Mutations in a minibinder against a Burkholderiaceae DUF4031 domain-containing protein

Target sequence: MTVYVDDMYLYPLGEFKTPSGRVMKMSHMVADTREELLAMAKAIGVAKKYLQKSGRHTEHFDICKSYRDKAIKAGAVAITMRQCSAMCVRRRETGSLGVPDETFAERAEGNRAPIDVHQTNPQPDGGSN

Starting binder, 83 residues: MNYKDALNDFIGFLVIAGSMAAEEIDKAKTTKEKAKLLKKLLSGSPEELYKEFKEKEKSGVTEKGFVELVKVMNEVIKELEKQ

Structure prediction before any mutation:
Amino acid sequence: MTVYVDDMYLYPLGEFKTPSGRVMKMSHMVADTREELLAMAKAIGVAKKYLQKSGRHTEHFDICKSYRDKAIKAGAVAITMRQCSAMCVRRRETGSLGVPDETFAERAEGNRAPIDVHQTNPQPDGGSN
Amino acid sequence: MNYKDALNDFIGFLVIAGSMAAEEIDKAKTTKEKAKLLKKLLSGSPEELYKEFKEKEKSGVTEKGFVELVKVMNEVIKELEKQ
């Protein structure tokens, strides 16, 4: 199990406005290897050109909620954003994301964006960023 | 709002966006020290901070959205300084 998607979409900091003016709820997607990350991106329809930080310890895609759902259905593991950032730092130090740190698994409910903060037209991030 | 969690979430966001300064901030041992360091990192104009962020991260985050995030984080920092 080597592809992870975080929960940034639950928080105000995960609201991205696309060039078309739509607001999208975004999360990070990371994987143990670039090959696995690119394979998942292809499987869910995210173009390779939107890969961020290629070759760096924070290599990732930003994906909208609908693509996050597709990734989970395809076997990605849901994590928290704190778990994601800690795993990326671990990769810098060790070469591997390792397993998600359980101390970062939970958050207080009060920091979540209201569930009804909503994109008017959630568009898949299929490479059109 | 849990200000400690909001602070750490934003630091994590910056780490994934490629900020080495945020990685160093994440190493601080106390929430107050993290808040102090983040305050320094965010001391420039939000618009200039956005330009630096955008150069490092090719996400769809807009200037308006980023400026709002910085304003929220300045409020979080202020509240943490009261504790």
């Amino acid at each position: 199990m080597t592809v992870y998607v975080d929960d940034m979409y639950l928080y105000p900091l995960g609201e991205f406005k696309t060039p078309s003016g739509r607001v999208m709820k975004m999360s990070h997607m990371v994987a143990d290897t670039r090959e696995e990350l690119l394979a998942m991106a292809k499987a869910i329809g995210v173009a390779k050109k939107y890969l961020q930080k290629s070759g760096r310890h924070t290599e990732h895609f930003d994906i909208c909620k609908s693509y996050r759902d597709k990734a989970i259905k395809a076997g990605a593991v849901a994590i928290t954003m704190r778990q994601c950032s800690a795993m990326c730092v671990r990769r810098r130090e060790t070469g591997s994301l390792g397993v998600p740190d359980e101390t970062f698994a939970e958050r207080a409910e009060g920091n979540r964006a209201p569930i009804d903060v909503h994109q008017t037209n959630p568009q898949p991030d299929g490479g059109s960023n | 709002m849990n200000y400690k969690d909001a602070l750490n979430d934003f630091i994590g966001f910056l780490v994934i966006a490629g900020s080495m300064a945020a990685e160093e901030i994440d190493k601080a041992k106390t929430t107050k020290e993290k808040a102090k360091l983040l305050k320094k990192l965010l001391s420039g104009s939000p618009e200039e901070l956005y330009k630096e962020f955008k150069e490092k991260e090719k996400s769809g985050v807009t200037e308006k959205g980023f400026v709002e995030l910085v304003k929220v984080m300045n409020e979080v920092i202020k509240e943490l300084e009261k504790q």

The site includes a nonpolar patch around target Leu13 and Phe16 and a more polar stretch around target His28, Lys53 and His60. The binder's first helix reaches both, along with the helical target residues Met81 to Ser85. Every structure and binding effect described here is computed, not measured.

Q: Binder Glu57, in helix 4, hydrogen-bonds to target His60 but lies near the like-charged Asp62. What does E57D do?

A: The mutant ranks about level with the start, which is retained. The shorter Asp57 only grazes target Lys53, so losing the bond may offset any relief from repulsion.

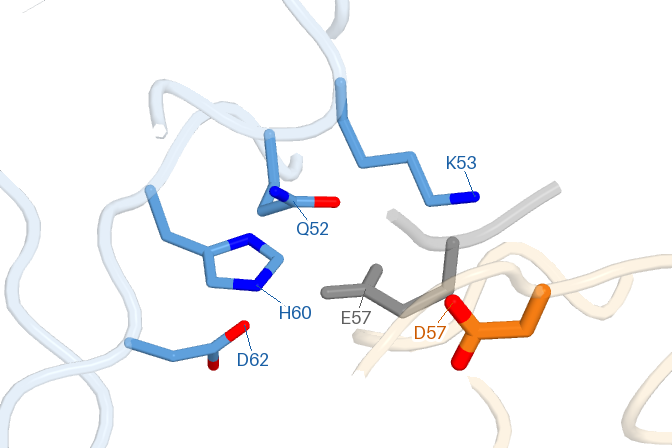
E57D near target Lys53, His60 and Asp62, with the old side chain gray, the new one orange and target residues blue. Dashes in these pictures mark polar contacts in a single prediction; the text counts only contacts that most of the models share.

Q: Binder Ile16, in helix 1, rests against target His28, His60, Cys84 and Ser85. In the binder's loops, Asn2 contacts target Ala108 and Asn111, and Lys58 brushes target Gln52. How do N2Y, I16Y and K58L fare together?

A: They are expected to reduce affinity sharply and are dropped. No reliable bound arrangement emerges. Tyrosine may be too bulky at position 16, though the other mutations could contribute.

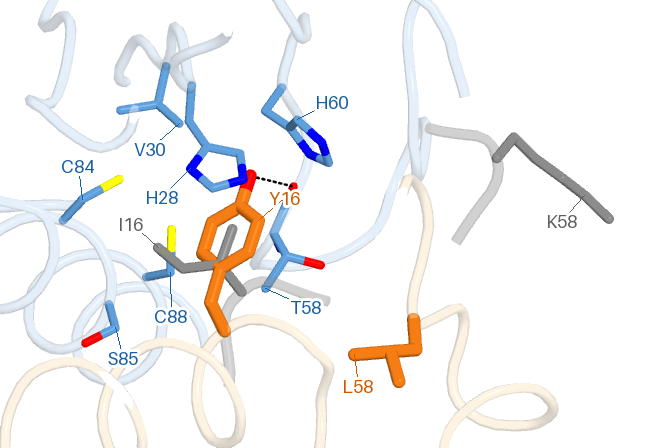
I16Y and K58L, with target His28, His60, Cys84 and Ser85.

Q: What if I16E alone replaces that isoleucine beside target His28 and Cys84?

A: This mutant comes out far behind in the prediction and is discarded. It has no dependable placement, probably because burying a carboxylate here costs too much lost hydration.

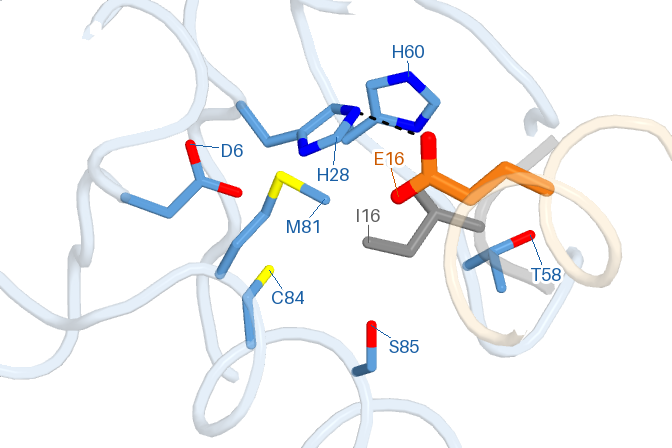
I16E among target Asp6, His28, Met81 and Cys84.

Q: Binder loop residue Val61 leans on target Phe16. What follows when I16V, E57R and V61L alter it along with the binder residues beside target His28 and His60?

A: By the model, the mutant is much less likely to bind, so the start stands. It finds no convincing position on the target, and the responsible mutation cannot be singled out.

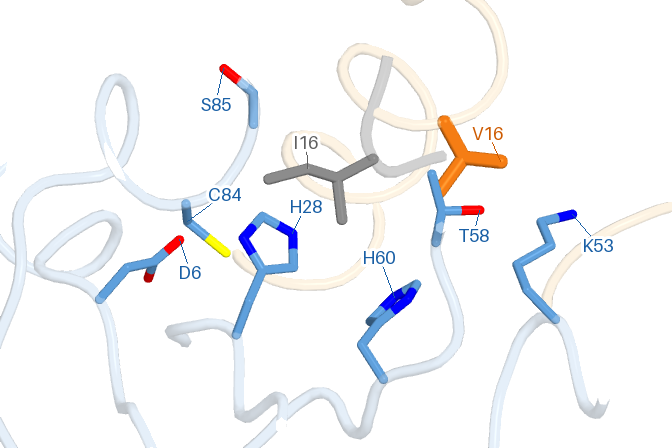
I16V laid onto the earlier design's pose, with target His28, His60 and Cys84.

Q: Binder Leu69, in helix 5, touches target Leu13. What is the effect of L69Q?

A: It is expected to enhance affinity greatly, giving a new best design so far. Gln69 lies against target Pro12 as well as Leu13. Binder Asp9 gains a hydrogen bond to target Tyr11, and binder Thr62 pairs backbones with target Glu15, although helix 2 loses some packing. A long, neutral, polar side chain may suit the rim of this patch.

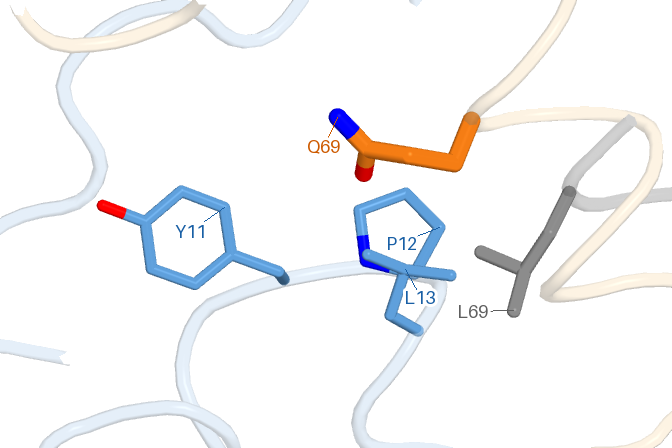
L69Q beside target Tyr11, Pro12 and Leu13.

Q: With binder Gln69 against target Pro12 and Leu13, how does Q69D compare?

A: It ranks far lower, and Gln69 stays. Asp69 makes no lasting contact, and the binder shifts, losing its Asp5 salt bridge to target Arg107 and its Gly60 backbone bond to target Lys17. Aspartate is probably too short or too charged for this surface.

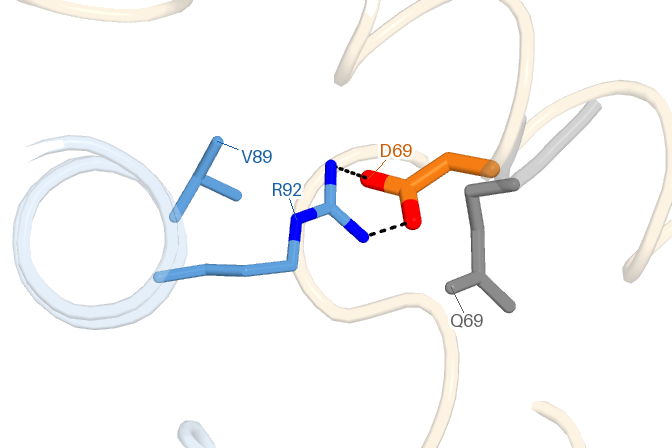
Q69D, with the old binder laid onto the new pose and target Val89 and Arg92 drawn.

Q: Binder Met1 touches target Pro114 and Ile115, the backbone of binder Ala17 in helix 1 bonds to target Lys53, and binder Glu68 in helix 5 meets target Pro12. What comes of M1W, A17L and E68N?

A: The mutant falls behind in the prediction and is set aside. Asn68 still meets target Pro12, but Trp1 has no stable partner and Leu17 only skims target Lys53. Either loss could matter.

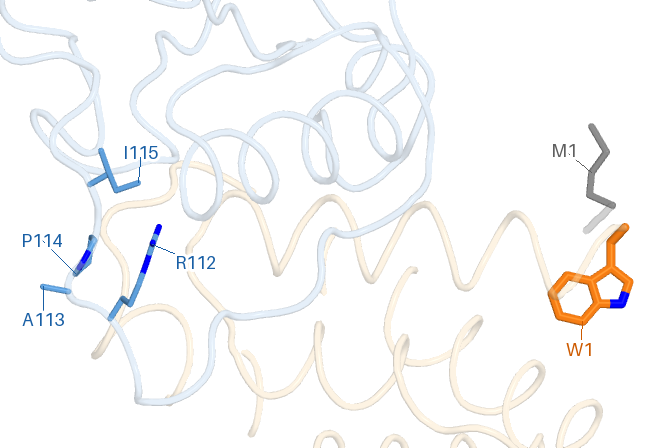
M1W near target Arg112, Pro114 and Ile115.

Q: Binder loop residue Ser59 lightly touches target Phe16. What does S59F do?

A: Binding becomes far less likely, by the model, so serine remains. No trustworthy complex forms, perhaps because the loop cannot accommodate a large ring.

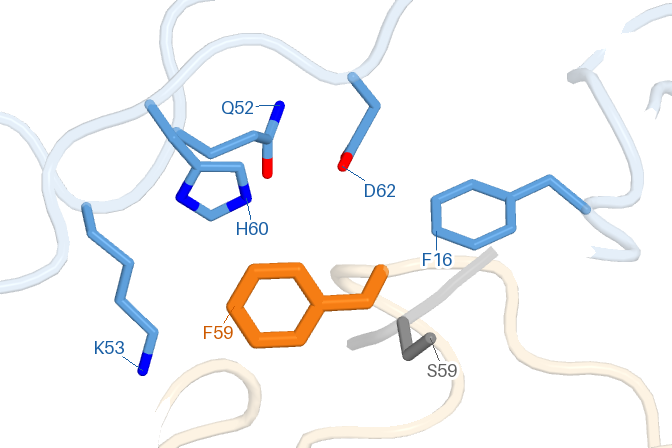
S59F with target Phe16, Lys53 and His60.

Q: Binder Val15 in helix 1 sits against target Ser85, binder Lys34 in helix 3 has no regular partner, and binder Lys64 in helix 5 grazes target Glu15. How do V15A, K34H and K64L fare?

A: A large reduction in affinity is expected, and none is kept. The binder's placement becomes uncertain. Trimming Val15 may remove useful packing, but its effect is not isolated.

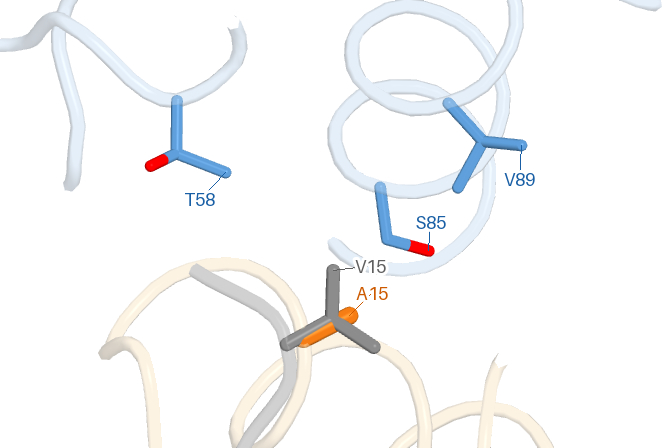
V15A near target Thr58, Ser85 and Val89.

Q: Binder Ala17 engages target Lys53 through its own backbone. What happens with A17E?

A: The mutant ranks higher and becomes the best design so far. Glu17 keeps the backbone bond and adds a hydrogen bond to target His28, while binder Phe13 gains contact with target Phe16. These gains apparently outweigh the nearby negative charge of target Asp62.

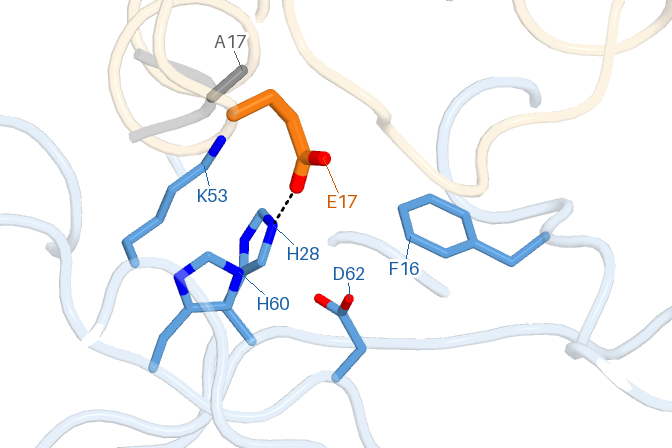
A17E among target His28, Lys53 and Asp62.

Q: Binder Met20, in helix 2, has no persistent target contact in this design. Does M20E matter?

A: Predicted affinity is essentially unchanged, and methionine stays. Glu20 also finds no partner, which probably explains the indifference.

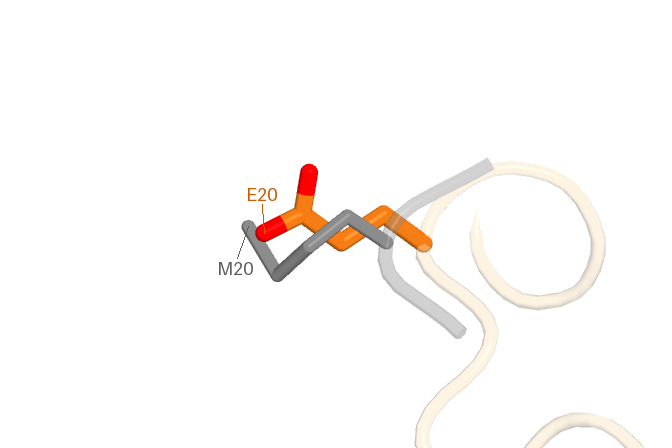
M20E, with no target residue close enough to draw.

Q: Binder Phe10 in helix 1 rests on target Leu13, binder Glu17 bonds to target His28 and Lys53, and binder loop residue Gly60 pairs backbones with target Lys17. What do F10L, E17Q and G60S do?

A: They come out far behind in the prediction and are dropped. Gln17 and Ser60 preserve those bonds, but Leu10 hardly reaches target Leu13, and binder Asp9 loses its salt bridge and other contacts with target Arg82. Helix 1 may be less well seated, though no single mutation can be blamed.

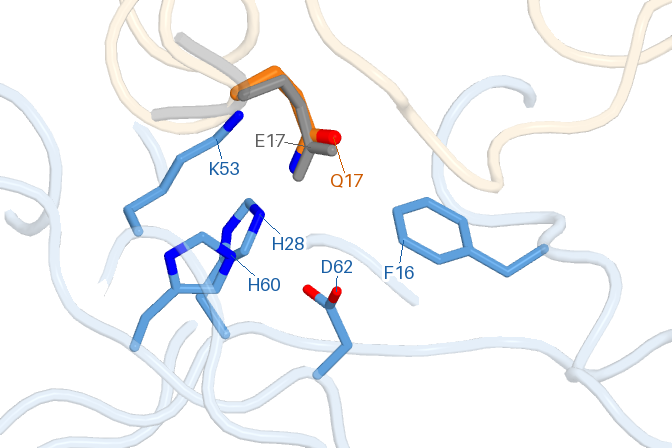
E17Q beside target His28, Lys53 and Asp62.

Q: Binder Gly12 in helix 1 skims target Met81 and Ser85, and binder Gly65 in helix 5 skims target Pro12, Leu13 and Glu15. Binder Leu49 in helix 4 has no consistent contact. How do G12A, L49V and G65S compare?

A: Together they are expected to enhance affinity, and all enter the best design so far. Ala12 meets target Arg82, Ser65 hydrogen-bonds to target Glu15 and the Pro12 backbone, and Val49 remains unengaged. Small side chains may fill gaps left by glycine, but the credit belongs to the set.

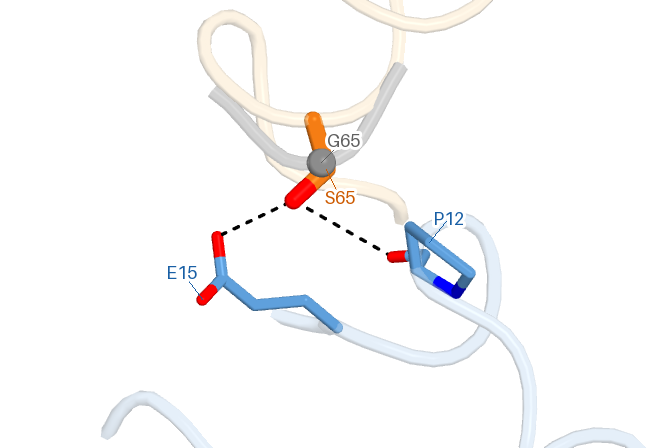
G65S with target Pro12 and Glu15.

Q: Binder Glu23, in helix 2, hydrogen-bonds to target His57, touches target Val89 and forms a salt bridge with target Arg92. What is the effect of E23H?

A: The ranking hardly moves, and Glu23 stays. His23 holds only target His57, suggesting that the salt bridge is dispensable.

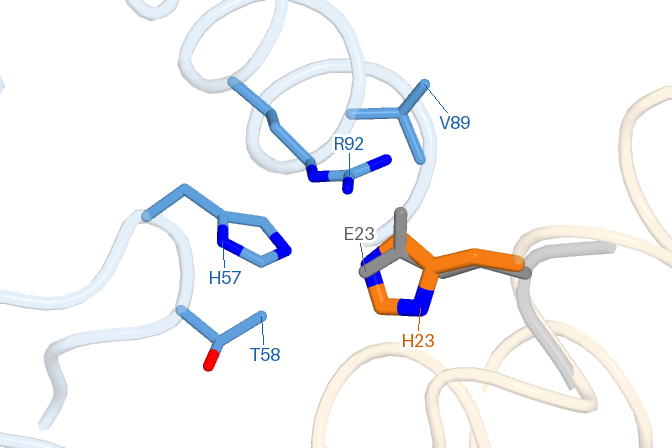
E23H near target His57, Val89 and Arg92.

Q: In helix 1, binder Asn8 touches target Arg82, binder Ile16 nestles against target His28, Met81, Cys84 and Ser85, and binder Glu17 contacts target Phe16, His28 and Lys53. What follows from N8S, I16M and E17S?

A: The mutant is about as likely to bind, by the model, and is not adopted. Ser8 still touches target Arg82, Met16 trades target Met81 for His60 and Cys88, and Ser17 keeps only the backbone bond to target Lys53. Methionine's reach may compensate for the loss at position 17.

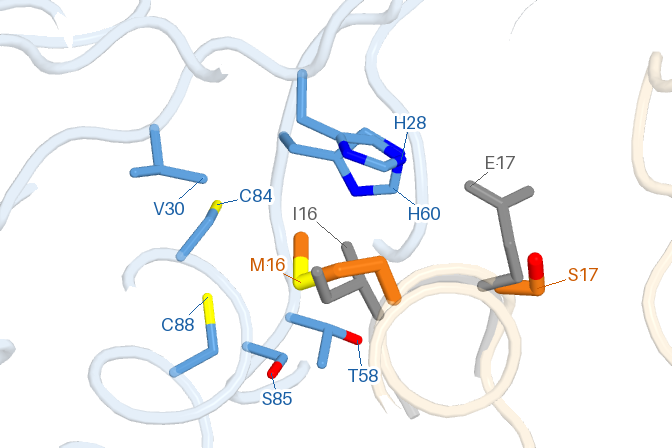
I16M and E17S, with target His28, His60, Cys84 and Cys88.

Q: How does N8S fare alone, where binder Asn8 lies against target Arg82?

A: It comes out even in the prediction, so asparagine is retained. Ser8 makes the same contact, and either small polar residue seems adequate.

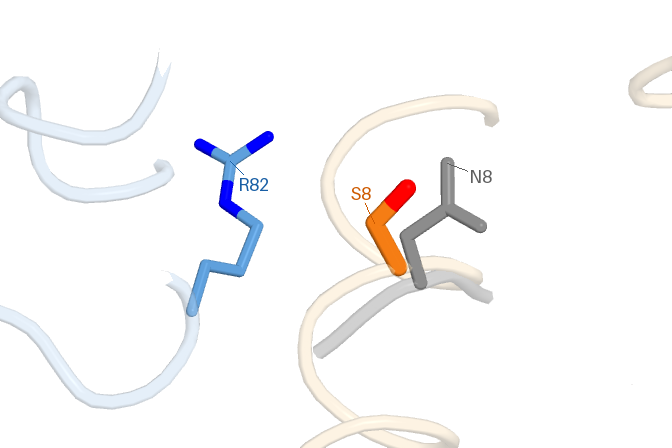
N8S beside target Arg82.

Q: What does E23Y do in place of the binder glutamate that contacts target His57, Val89 and Arg92?

A: Little change in affinity is expected, and the mutation is not kept. Tyr23 lies against target Val89 and Arg92 and hydrogen-bonds to target Glu93, apparently an even exchange.

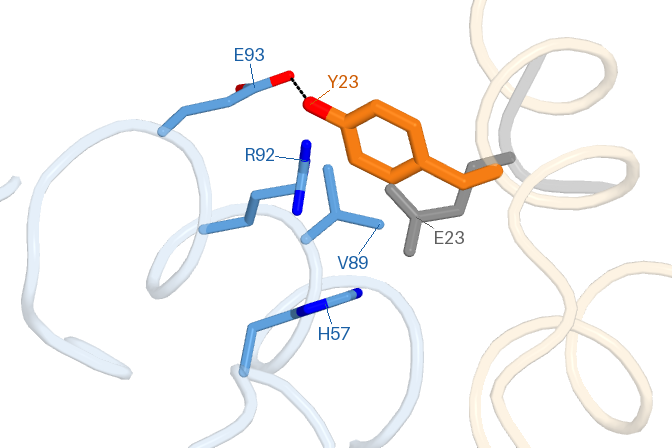
E23Y among target His57, Val89, Arg92 and Glu93.

Q: Binder Ile16 contacts target His28, Met81, Cys84 and Ser85. What happens with I16T?

A: The mutant ranks about the same, and isoleucine stays. Thr16 keeps only target His28, so the contacts do not explain this tolerance. It suggests that glutamate's charge mattered more here than lost packing.

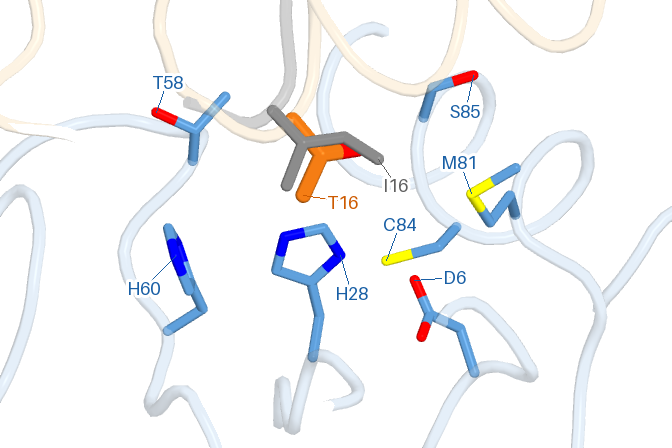
I16T with target His28, Met81, Cys84 and Ser85.

Q: Binder Glu17 touches target Phe16 and bonds to target His28 and Lys53, close to target Asp62. How does E17Y compare?

A: It is expected to reduce affinity, so glutamate remains. Tyr17 keeps those bonds and adds another to target Asp62, but binder Phe13 loses target Phe16 and binder Ile16 loses target Met81. The ring may crowd its neighbours.

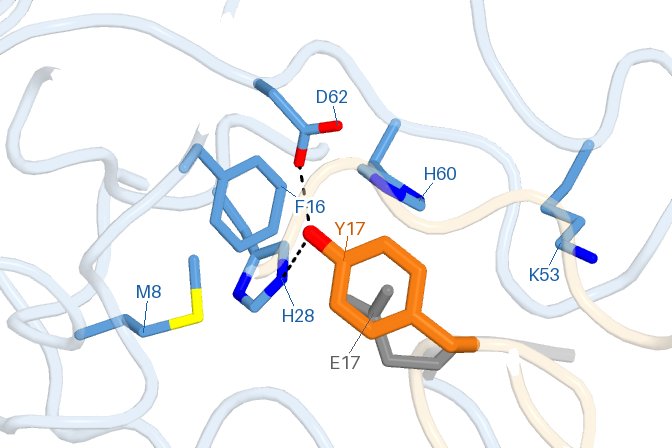
E17Y among target Phe16, His28, His60 and Asp62.

The best design overall carries G12A, A17E, L49V, G65S and L69Q, and ranks far higher than the start in the prediction.

Final sequence: MNYKDALNDFIAFLVIEGSMAAEEIDKAKTTKEKAKLLKKLLSGSPEEVYKEFKEKEKSGVTEKSFVEQVKVMNEVIKELEKQ

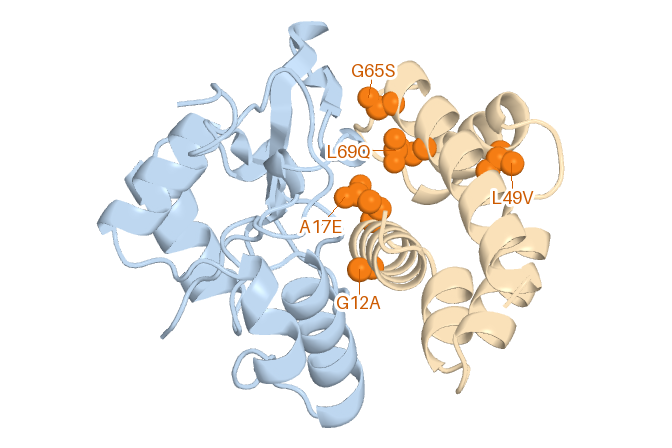
The final complex, with the target pale blue, the binder pale orange and side chains that differ from the start as orange spheres.

The predictions favor an interface built on binder helix 1. Its aromatic Phe10 and Phe13 cover the patch around target Leu13, and its acidic Asp5 and Asp9 pair with target Arg82, though none of these is varied alone. Binder position 16 suits an uncharged residue of moderate size, such as isoleucine or threonine. At position 17, glutamate reaching target His28 is preferred to alanine or tyrosine.

Along target Pro12 to Lys17, the predictions favor glutamine at binder position 69 and a loop whose Gly60 and Thr62 pair with the target backbone. Binder Ser65 and Ala12 are favored as part of a set, while positions 8, 20 and 23 tolerate the substitutions tried. The changes to avoid, by the model, are negative charge at binder positions 16 and 69 and bulky rings at 17 and 59.